# Minibinder variants against a Caudoviricetes head-to-tail stopper

This site on the head-to-tail stopper from Caudoviricetes poses a mixed chemical problem. Exposed strand backbone offers hydrogen bonds, while the neighbouring surface combines aromatic and aliphatic side chains with charged ones. A binder has to cover the nonpolar parts without leaving buried polar groups unpaired. All structures and effects on binding described here are computational predictions, not measurements.

Target sequence: METKSGETTEQVAKQYTYKPLPVTAIQLTEENLWLVAAWTNSRIVRLGTKQDPIDVYEGLDLKTAAGMKRVNFGDYIMYDTQQEKFYRISKEVFESTFDEVA

Starting binder: MNKSYYLRAGALSPEELRFFREMMSELGKSPEAQQSIIFLFAAALNEQDKGGDPDALDNLHAKLKASQ

This is the structural model for those sequences.
Amino acid sequence: METKSGETTEQVAKQYTYKPLPVTAIQLTEENLWLVAAWTNSRIVRLGTKQDPIDVYEGLDLKTAAGMKRVNFGDYIMYDTQQEKFYRISKEVFESTFDEVA
Amino acid sequence: MNKSYYLRAGALSPEELRFFREMMSELGKSPEAQQSIIFLFAAALNEQDKGGDPDALDNLHAKLKASQ
């Protein structure tokens, strides 16, 4: 009985390198804050109070699949287009686990 | 403004990769399911690294199995 070790090795290689299923994401920046807020229908977070507002923004309050999350500048917002759900991932986690497609 | 990204399996610890492979094998029956697993897995990693629930991956795996 001939066992195809080549197939087993090839399967392991495929699992390790993984045929990537791309995900859609965007990094929140001061430059795109307004557009991302509009796109996600999110409240923009300011420094200061209603009585003493400061025109310095800290990010967004985003409704995610896991509830409301603060998105800081540098964080990534991932979007599941099929389920229409947003996910917030920290810069450190996202950049250590995902690569940009081009 | 949106960009496309790949999950790099080589960036995962052996335990994280084992969970990922199990979720994909058991629950990733379609491209849509596979993509959803990627989103949920990334969110769980983020919870573990941000000082949130240290069992986030275990909880995700259990939740997904229960929803079958």
């Amino acid at each position: 009985m001939e066992t195809k070790s080549g197939e087993t090795t090839e399967q392991v290689a495929k699992q390790y390198t993984y045929k990537p299923l791309p995900v859609t994401a965007i990094q929140l920046t001061e430059e795109n804050l307004w557009l991302v807020a509009a796109w996600t229908n999110s409240r923009i977070v300011r420094l200061g109070t209603k009585q003493d507002p400061i025109d310095v923004y800290e990010g967004l309050d985003l409704k995610t699949a896991a509830g409301m999350k603060r998105v800081n500048f540098g964080d990534y917002i991932m979007y599941d287009t099929q389920q229409e759900k947003f996910y917030r991932i920290s810069k450190e986690v996202f950049e250590s686990t995902f690569d940009e497609v081009a | 403004m949106n960009k496309s990204y790949y999950l790099r399996a080589g960036a995962l610890s052996p335990e994280e990769l084992r969970f990922f492979r199990e979720m994909m094998s058991e629950l990733g029956k379609s491209p849509e399911a596979q993509q959803s697993i990627i989103f949920l897995f990334a969110a769980a990693l983020n919870e573990q690294d941000k000082g949130g629930d240290p069992d986030a991956l275990d909880n995700l795996h259990a939740k997904l199995k229960a929803s079958q």

The binder's strand pairs with the backbone of target Val23, Ala25, Asp99 and Val101, and the following loop reaches target Thr97. Its second helix lies across target Met78, Tyr87, Ile89 and Phe98. Each step mutates the incumbent, meaning the best design so far, and is compared with it.

## Step 1: L45Q

For L45Q, the model expects binding to fall. Binder Leu45, on the second helix, only grazes target Val93 and Thr97, and the glutamine variant cannot be placed reliably. Leucine may support the binder's fold or shelter this edge of the interface, but its light contacts do not settle the matter. The starting design stays.

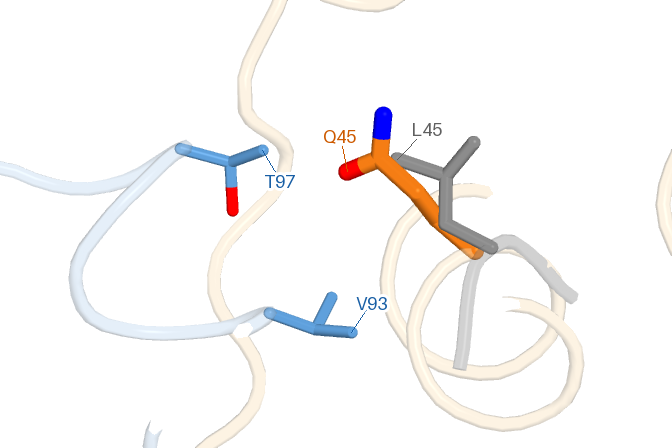
L45Q overlaid on the earlier pose, with the old side chain in gray, the new one in orange, and target Val93 and Thr97 in blue. In every panel, a dashed line is a polar contact in that particular model; some don't hold up in repeat predictions, and the text doesn't count them.

## Step 2: F39V

Judged against the incumbent, F39V confers greatly improved predicted binding. Binder Phe39, on the second helix, rests against target Val23, Met78, Tyr79, Asp80 and Tyr87, whereas valine keeps only Met78, Asp80 and Tyr87. Binder Arg8 and Asn46 gain hydrogen bonds to the backbone of target Phe98 and Arg88 respectively, while binder Glu32 leaves target Gln82. The smaller side chain plausibly lets the binder seat better. F39V is carried forward.

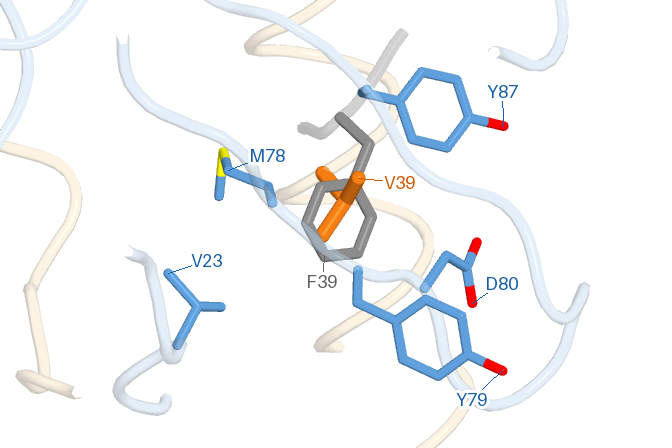
F39V among target Val23, Met78, Tyr79, Asp80 and Tyr87.

## Step 3: N46D

It seems from the prediction that the N46D variant binds far less strongly than the incumbent. Binder Asn46 touches target Ile89 and hydrogen-bonds to the Ser90 side chain and the backbone of Arg88 and Ser90. The variant has no dependable pose. Aspartate is similar in shape, but it adds a charge and cannot donate hydrogen bonds, which probably suits this site poorly.

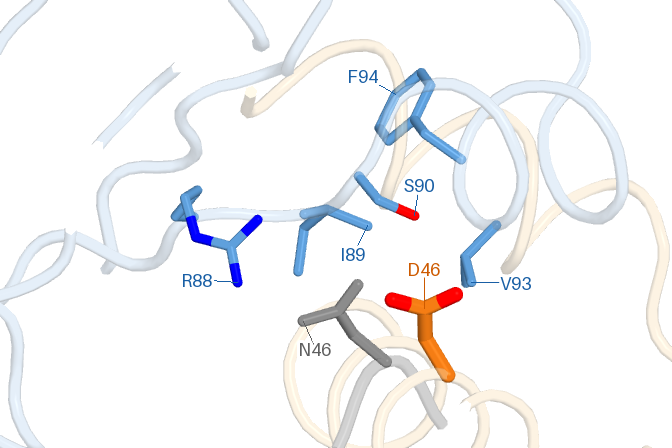
N46D overlaid on the earlier pose, near target Arg88, Ile89 and Ser90.

## Step 4: L7V

For L7V, the model expects binding to fall sharply. Binder Leu7, at the end of the strand, lies against target Thr97 and Phe98, which valine scarcely reaches. New contacts from binder Arg21 and Met24 to target Tyr18 do not compensate. The position appears to need leucine's length as well as its nonpolar character.

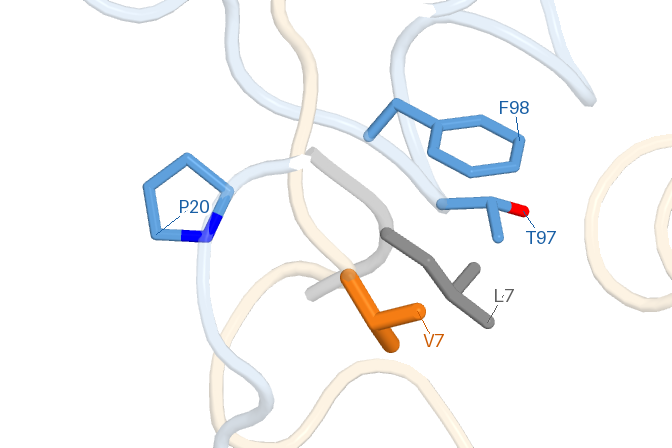
L7V beside target Pro20, Thr97 and Phe98.

## Step 5: S4L+N46L

Set against the incumbent, S4L+N46L confers diminished predicted binding. On the binder's strand, Leu4 keeps serine's backbone pairing with target Val101 and adds contact with Pro22. Binder Leu46 touches target Arg88 and Ile89 but gives up asparagine's hydrogen bonds, and binder Lys50 leaves target Ser90. The missing bonds are a likely cause, although neither mutation is tested alone.

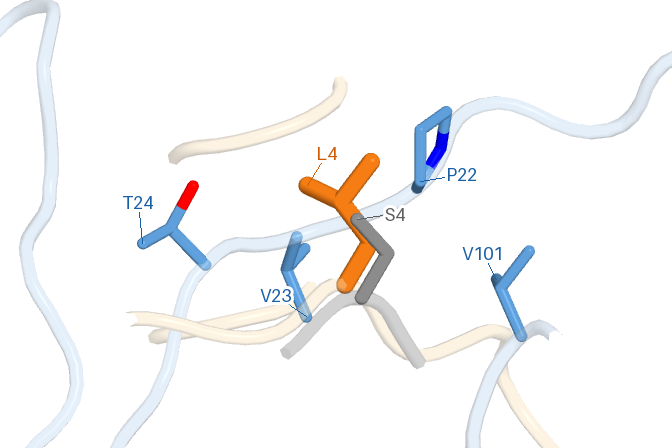
S4L near target Pro22, Val23, Thr24 and Val101.

## Step 6: S4N

The S4N variant seems, as modelled, to bind about as strongly as the incumbent. Serine and asparagine both rest on target Val101 and pair with its backbone. Main-chain hydrogen bonds need no particular side chain, which may explain the tolerance. The binder retains Ser4.

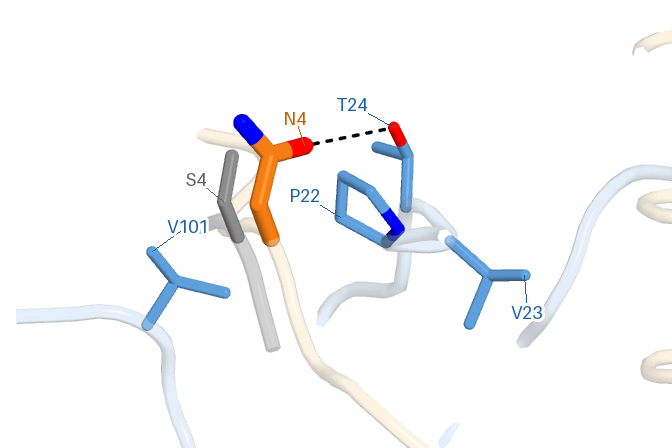
S4N near target Pro22, Val23, Thr24 and Val101.

## Step 7: R21H+N46W

For R21H+N46W, the model expects a large fall in binding. Binder Arg21, on the first helix, only brushes target Gln15, and histidine has no lasting contact. Binder Trp46 spreads over target Arg88, Ile89, Ser90 and Val93, keeping a hydrogen bond to Ser90 but losing those to the backbone. Some packing is gained elsewhere, while binder Asp49 and Lys50 lose theirs. Extra surface may be a poor substitute for the backbone bonds, though the two mutations cannot be separated.

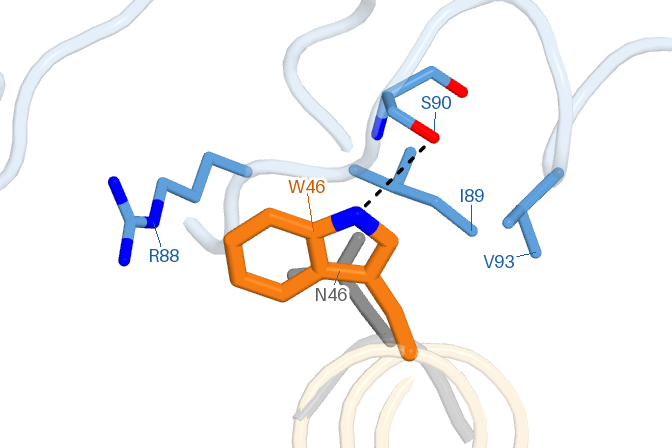
N46W against target Arg88, Ile89, Ser90 and Val93.

## Step 8: A43F

Judged against the incumbent, A43F confers essentially no change in predicted binding. Alanine and phenylalanine both meet target Tyr87 from the second helix. Binder Arg8 gains contact with target Ser96 and Phe98, while binder Asn46 loses its bond to target Arg88. There appears to be room for a ring but no net reward, and the binder keeps Ala43.

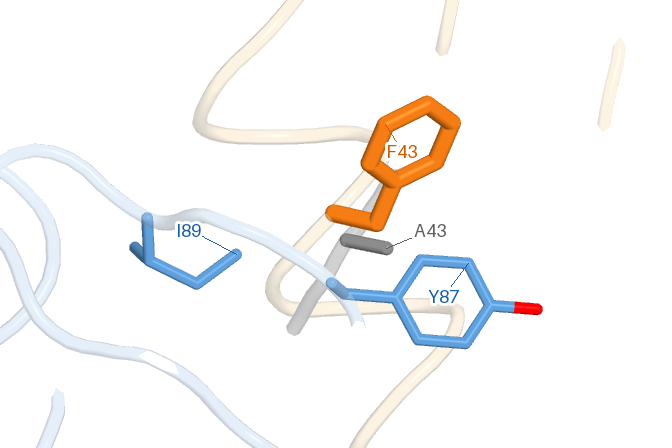
A43F beside target Tyr87 and Ile89.

## Step 9: A33T

It seems that the A33T variant binds much less strongly in the model than the incumbent does. Binder Ala33, early in the second helix, hydrogen-bonds through its backbone to target Gln82. The variant yields no trustworthy pose. Threonine branches at its beta carbon and favors helices less than alanine, so it may disturb the local backbone.

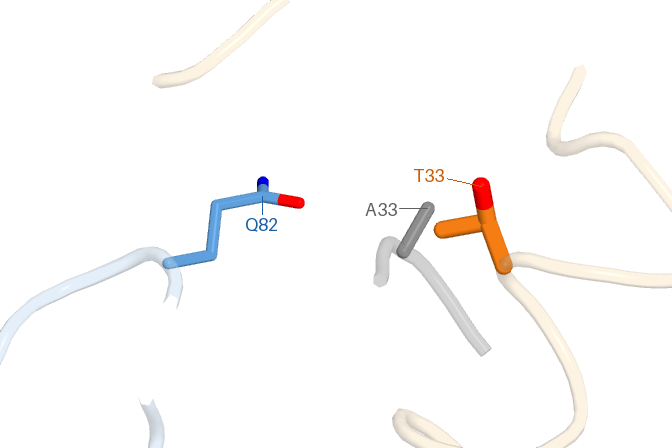
A33T overlaid on the earlier pose, near target Gln82.

## Step 10: Q34M

For Q34M, the model expects binding to hold. Both side chains reach from the second helix to target Leu21, and the only contact lost is between binder Lys50 and target Ser90. A flexible chain of about this length seems sufficient, whether or not its tip is polar. The binder keeps Gln34.

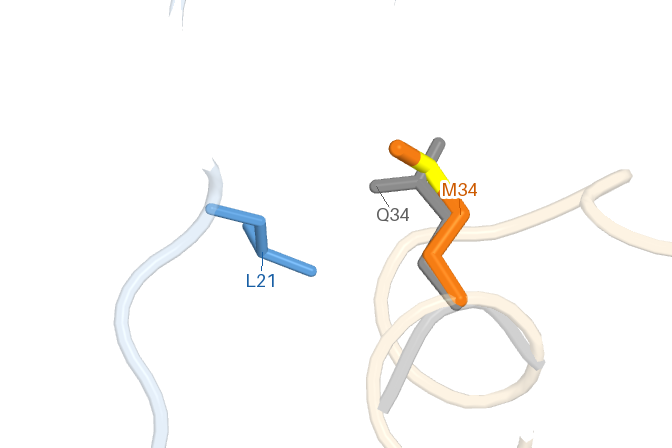
Q34M beside target Leu21, with the old binder overlaid on the new pose.

## Step 11: Q48R

Compared with the incumbent, Q48R confers improved predicted binding. Neither residue at this second-helix position makes a lasting target contact. Nearby, binder Lys50 moves from target Ser90 to Glu92 and Val93, binder Asp49 leaves target Val93, and binder Asn46 loses its bond to target Arg88. The benefit is presumably indirect, perhaps through charge or helix stability, and the contacts do not establish its cause. Q48R joins F39V in the incumbent.

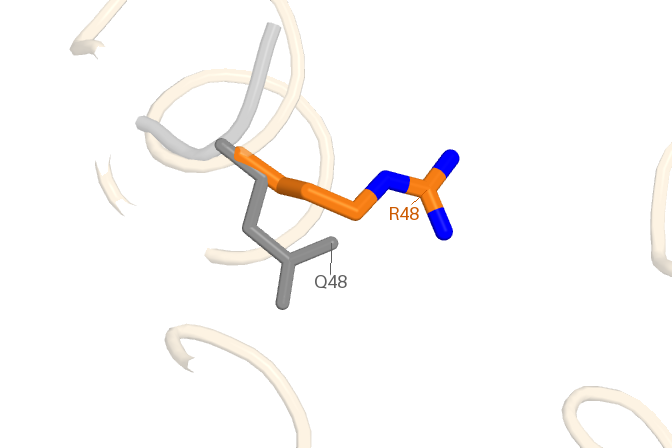
Q48R, with no target residue close enough to be drawn.

## Step 12: L40Q

It seems from the prediction that the L40Q variant binds far more weakly than the incumbent. Binder Leu40, on the second helix, leans on target Tyr87, and with glutamine there the complex cannot be placed with confidence. Losing nonpolar contact with the ring may matter in this sequence background, but there is no reliable structure to confirm it.

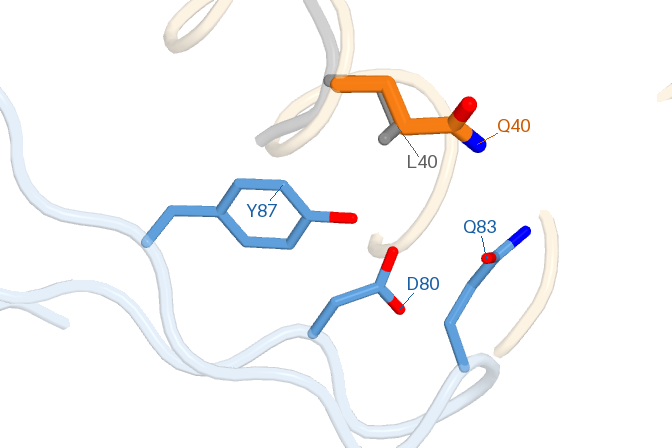
L40Q overlaid on the earlier pose, near target Asp80, Gln83 and Tyr87.

## Step 13: R8V

For R8V, the model expects binding to drop steeply. Binder Arg8, in the loop after the strand, hydrogen-bonds to the backbone of target Glu95, Ser96 and Phe98, pairs its main chain with Thr97, and forms a salt bridge with Asp99. The variant's pose is uncertain. A short nonpolar side chain can supply neither hydrogen bonds nor charge, which probably accounts for the loss.

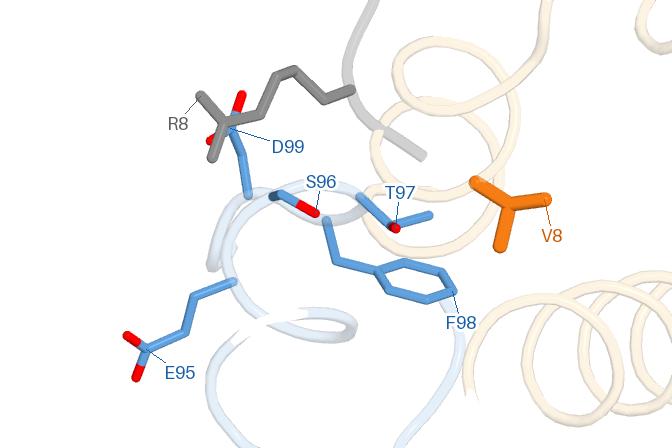
R8V overlaid on the earlier pose, along target Glu95 through Asp99.

## Step 14: V39I

Judged against the incumbent, V39I confers no clear change in computed binding. Isoleucine meets the same target residues as valine: Met78, Asp80 and Tyr87. Among the shifts elsewhere, binder Gln35 trades a hydrogen bond to target Thr81 for contact with Val23. The site apparently accepts one extra carbon on a branched aliphatic side chain. The binder retains Val39.

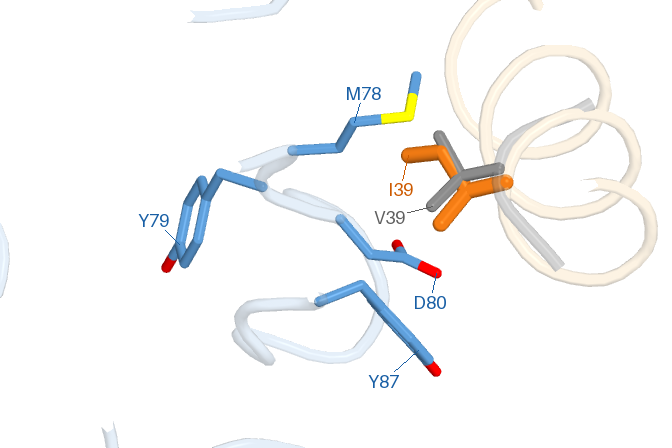
V39I among target Met78, Tyr79, Asp80 and Tyr87.

## Step 15: A42L

The A42L variant seems, as modelled, to bind far less strongly than the incumbent. Binder Ala42, on the second helix, touches only target Phe98, while leucine also reaches Met78, Phe94 and Thr97. However, binder Lys3 and Tyr5 lose their backbone pairing with target Ala25 and Val23, and Tyr5 pairs with target Leu21 instead. Binder Arg8 also loses its bond to target Ser96. The added bulk probably pushes the strand out of position.

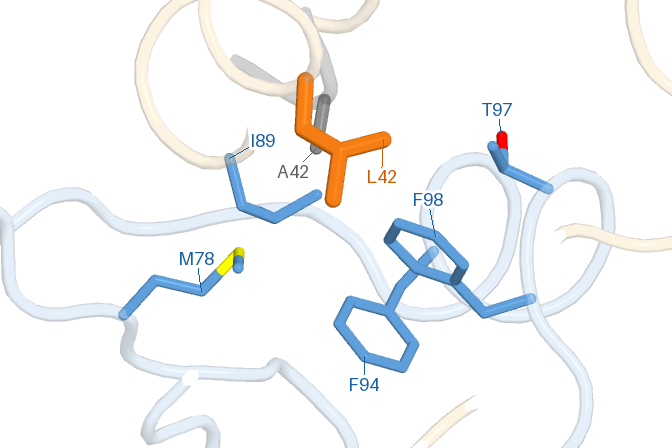
A42L among target Met78, Ile89, Phe94, Thr97 and Phe98.

## Step 16: R8Q+A11H

For R8Q+A11H, the model expects binding to stay level. Binder Gln8 keeps the main-chain bond to target Thr97 and replaces the Asp99 salt bridge with a hydrogen bond, but loses arginine's other bonds to the backbone. In the same loop, binder Ala11 touches target Thr97, whereas His11 contacts target Ser96 and bonds to its backbone. Glutamine may suffice, or histidine may compensate; the pair leaves this open. Neither mutation is kept.

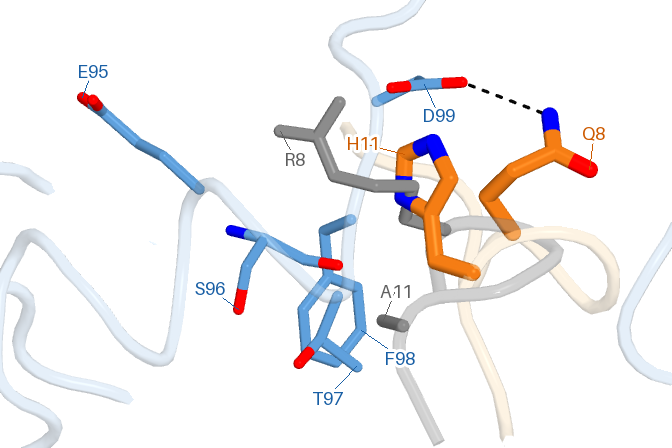
R8Q+A11H along target Glu95 through Asp99.

## Step 17: A9E+L40Q

Set against the incumbent, A9E+L40Q confers improved predicted binding. Binder loop position 9 has no persistent target contact as alanine or glutamate. Where binder Leu40 rests on target Tyr87, Gln40 only skims Asp80, Gln83 and Tyr87. Binder Glu32 regains target Gln82, while binder Arg8 and Ala11 lose some packing. Since L40Q alone fares much worse, A9E makes the difference in this background, though the contacts do not explain how. Both mutations are kept.

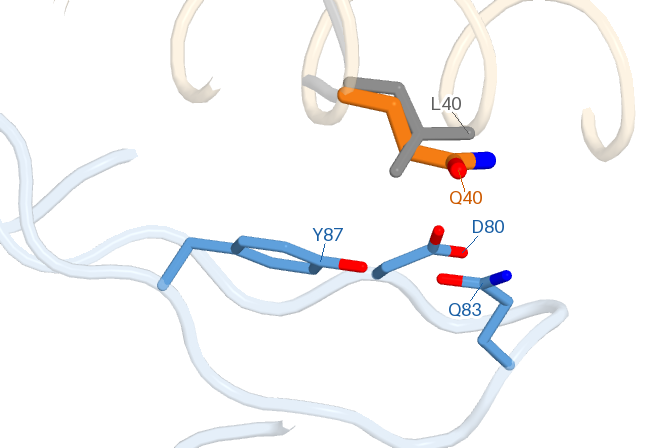
L40Q near target Asp80, Gln83 and Tyr87.

## A9E+F39V+L40Q+Q48R

The best design overall carries these four mutations. It is predicted to bind far better than the start, and its interface is modelled with confidence.

Final binder: MNKSYYLREGALSPEELRFFREMMSELGKSPEAQQSIIVQFAAALNERDKGGDPDALDNLHAKLKASQ

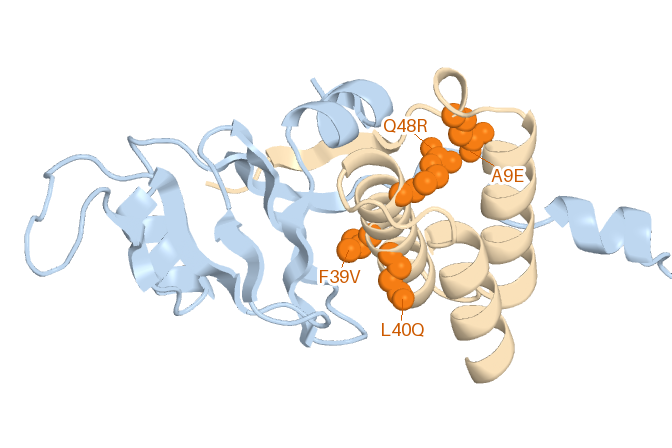
The whole final complex, with the target in pale blue, the binder in pale orange, and side chains that differ from the start as orange spheres.

## What this target wants from a binder

The predictions favor a binder strand that stays paired with the target backbone, with Tyr5 against target Tyr76, Phe94 and Phe98, and leucine rather than the shorter valine at binder position 7. Binder position 8 is best given a long polar side chain that can engage target Asp99. Arginine serves, as does glutamine when accompanied by binder His11.

On the binder's second helix, they favor valine or isoleucine over phenylalanine at 39, alanine at 33 and 42, and asparagine at 46 to hydrogen-bond around target Ser90. Binder positions 4, 34 and 43 each tolerate a substitution without gain. Binder Arg48, and Glu9 paired with Gln40, improve predicted binding despite having little or no target contact.

The binder changes to avoid, by these predictions, are valine at 7 or 8, threonine at 33, leucine's bulk at 42, glutamine at 45, aspartate at 46, and Gln40 without Glu9. Large nonpolar residues at 46 are also suspect, though tested only alongside other mutations. Across the site, the predictions favor side chains that fit while preserving the main hydrogen bonds to the target backbone over those that simply touch more surface.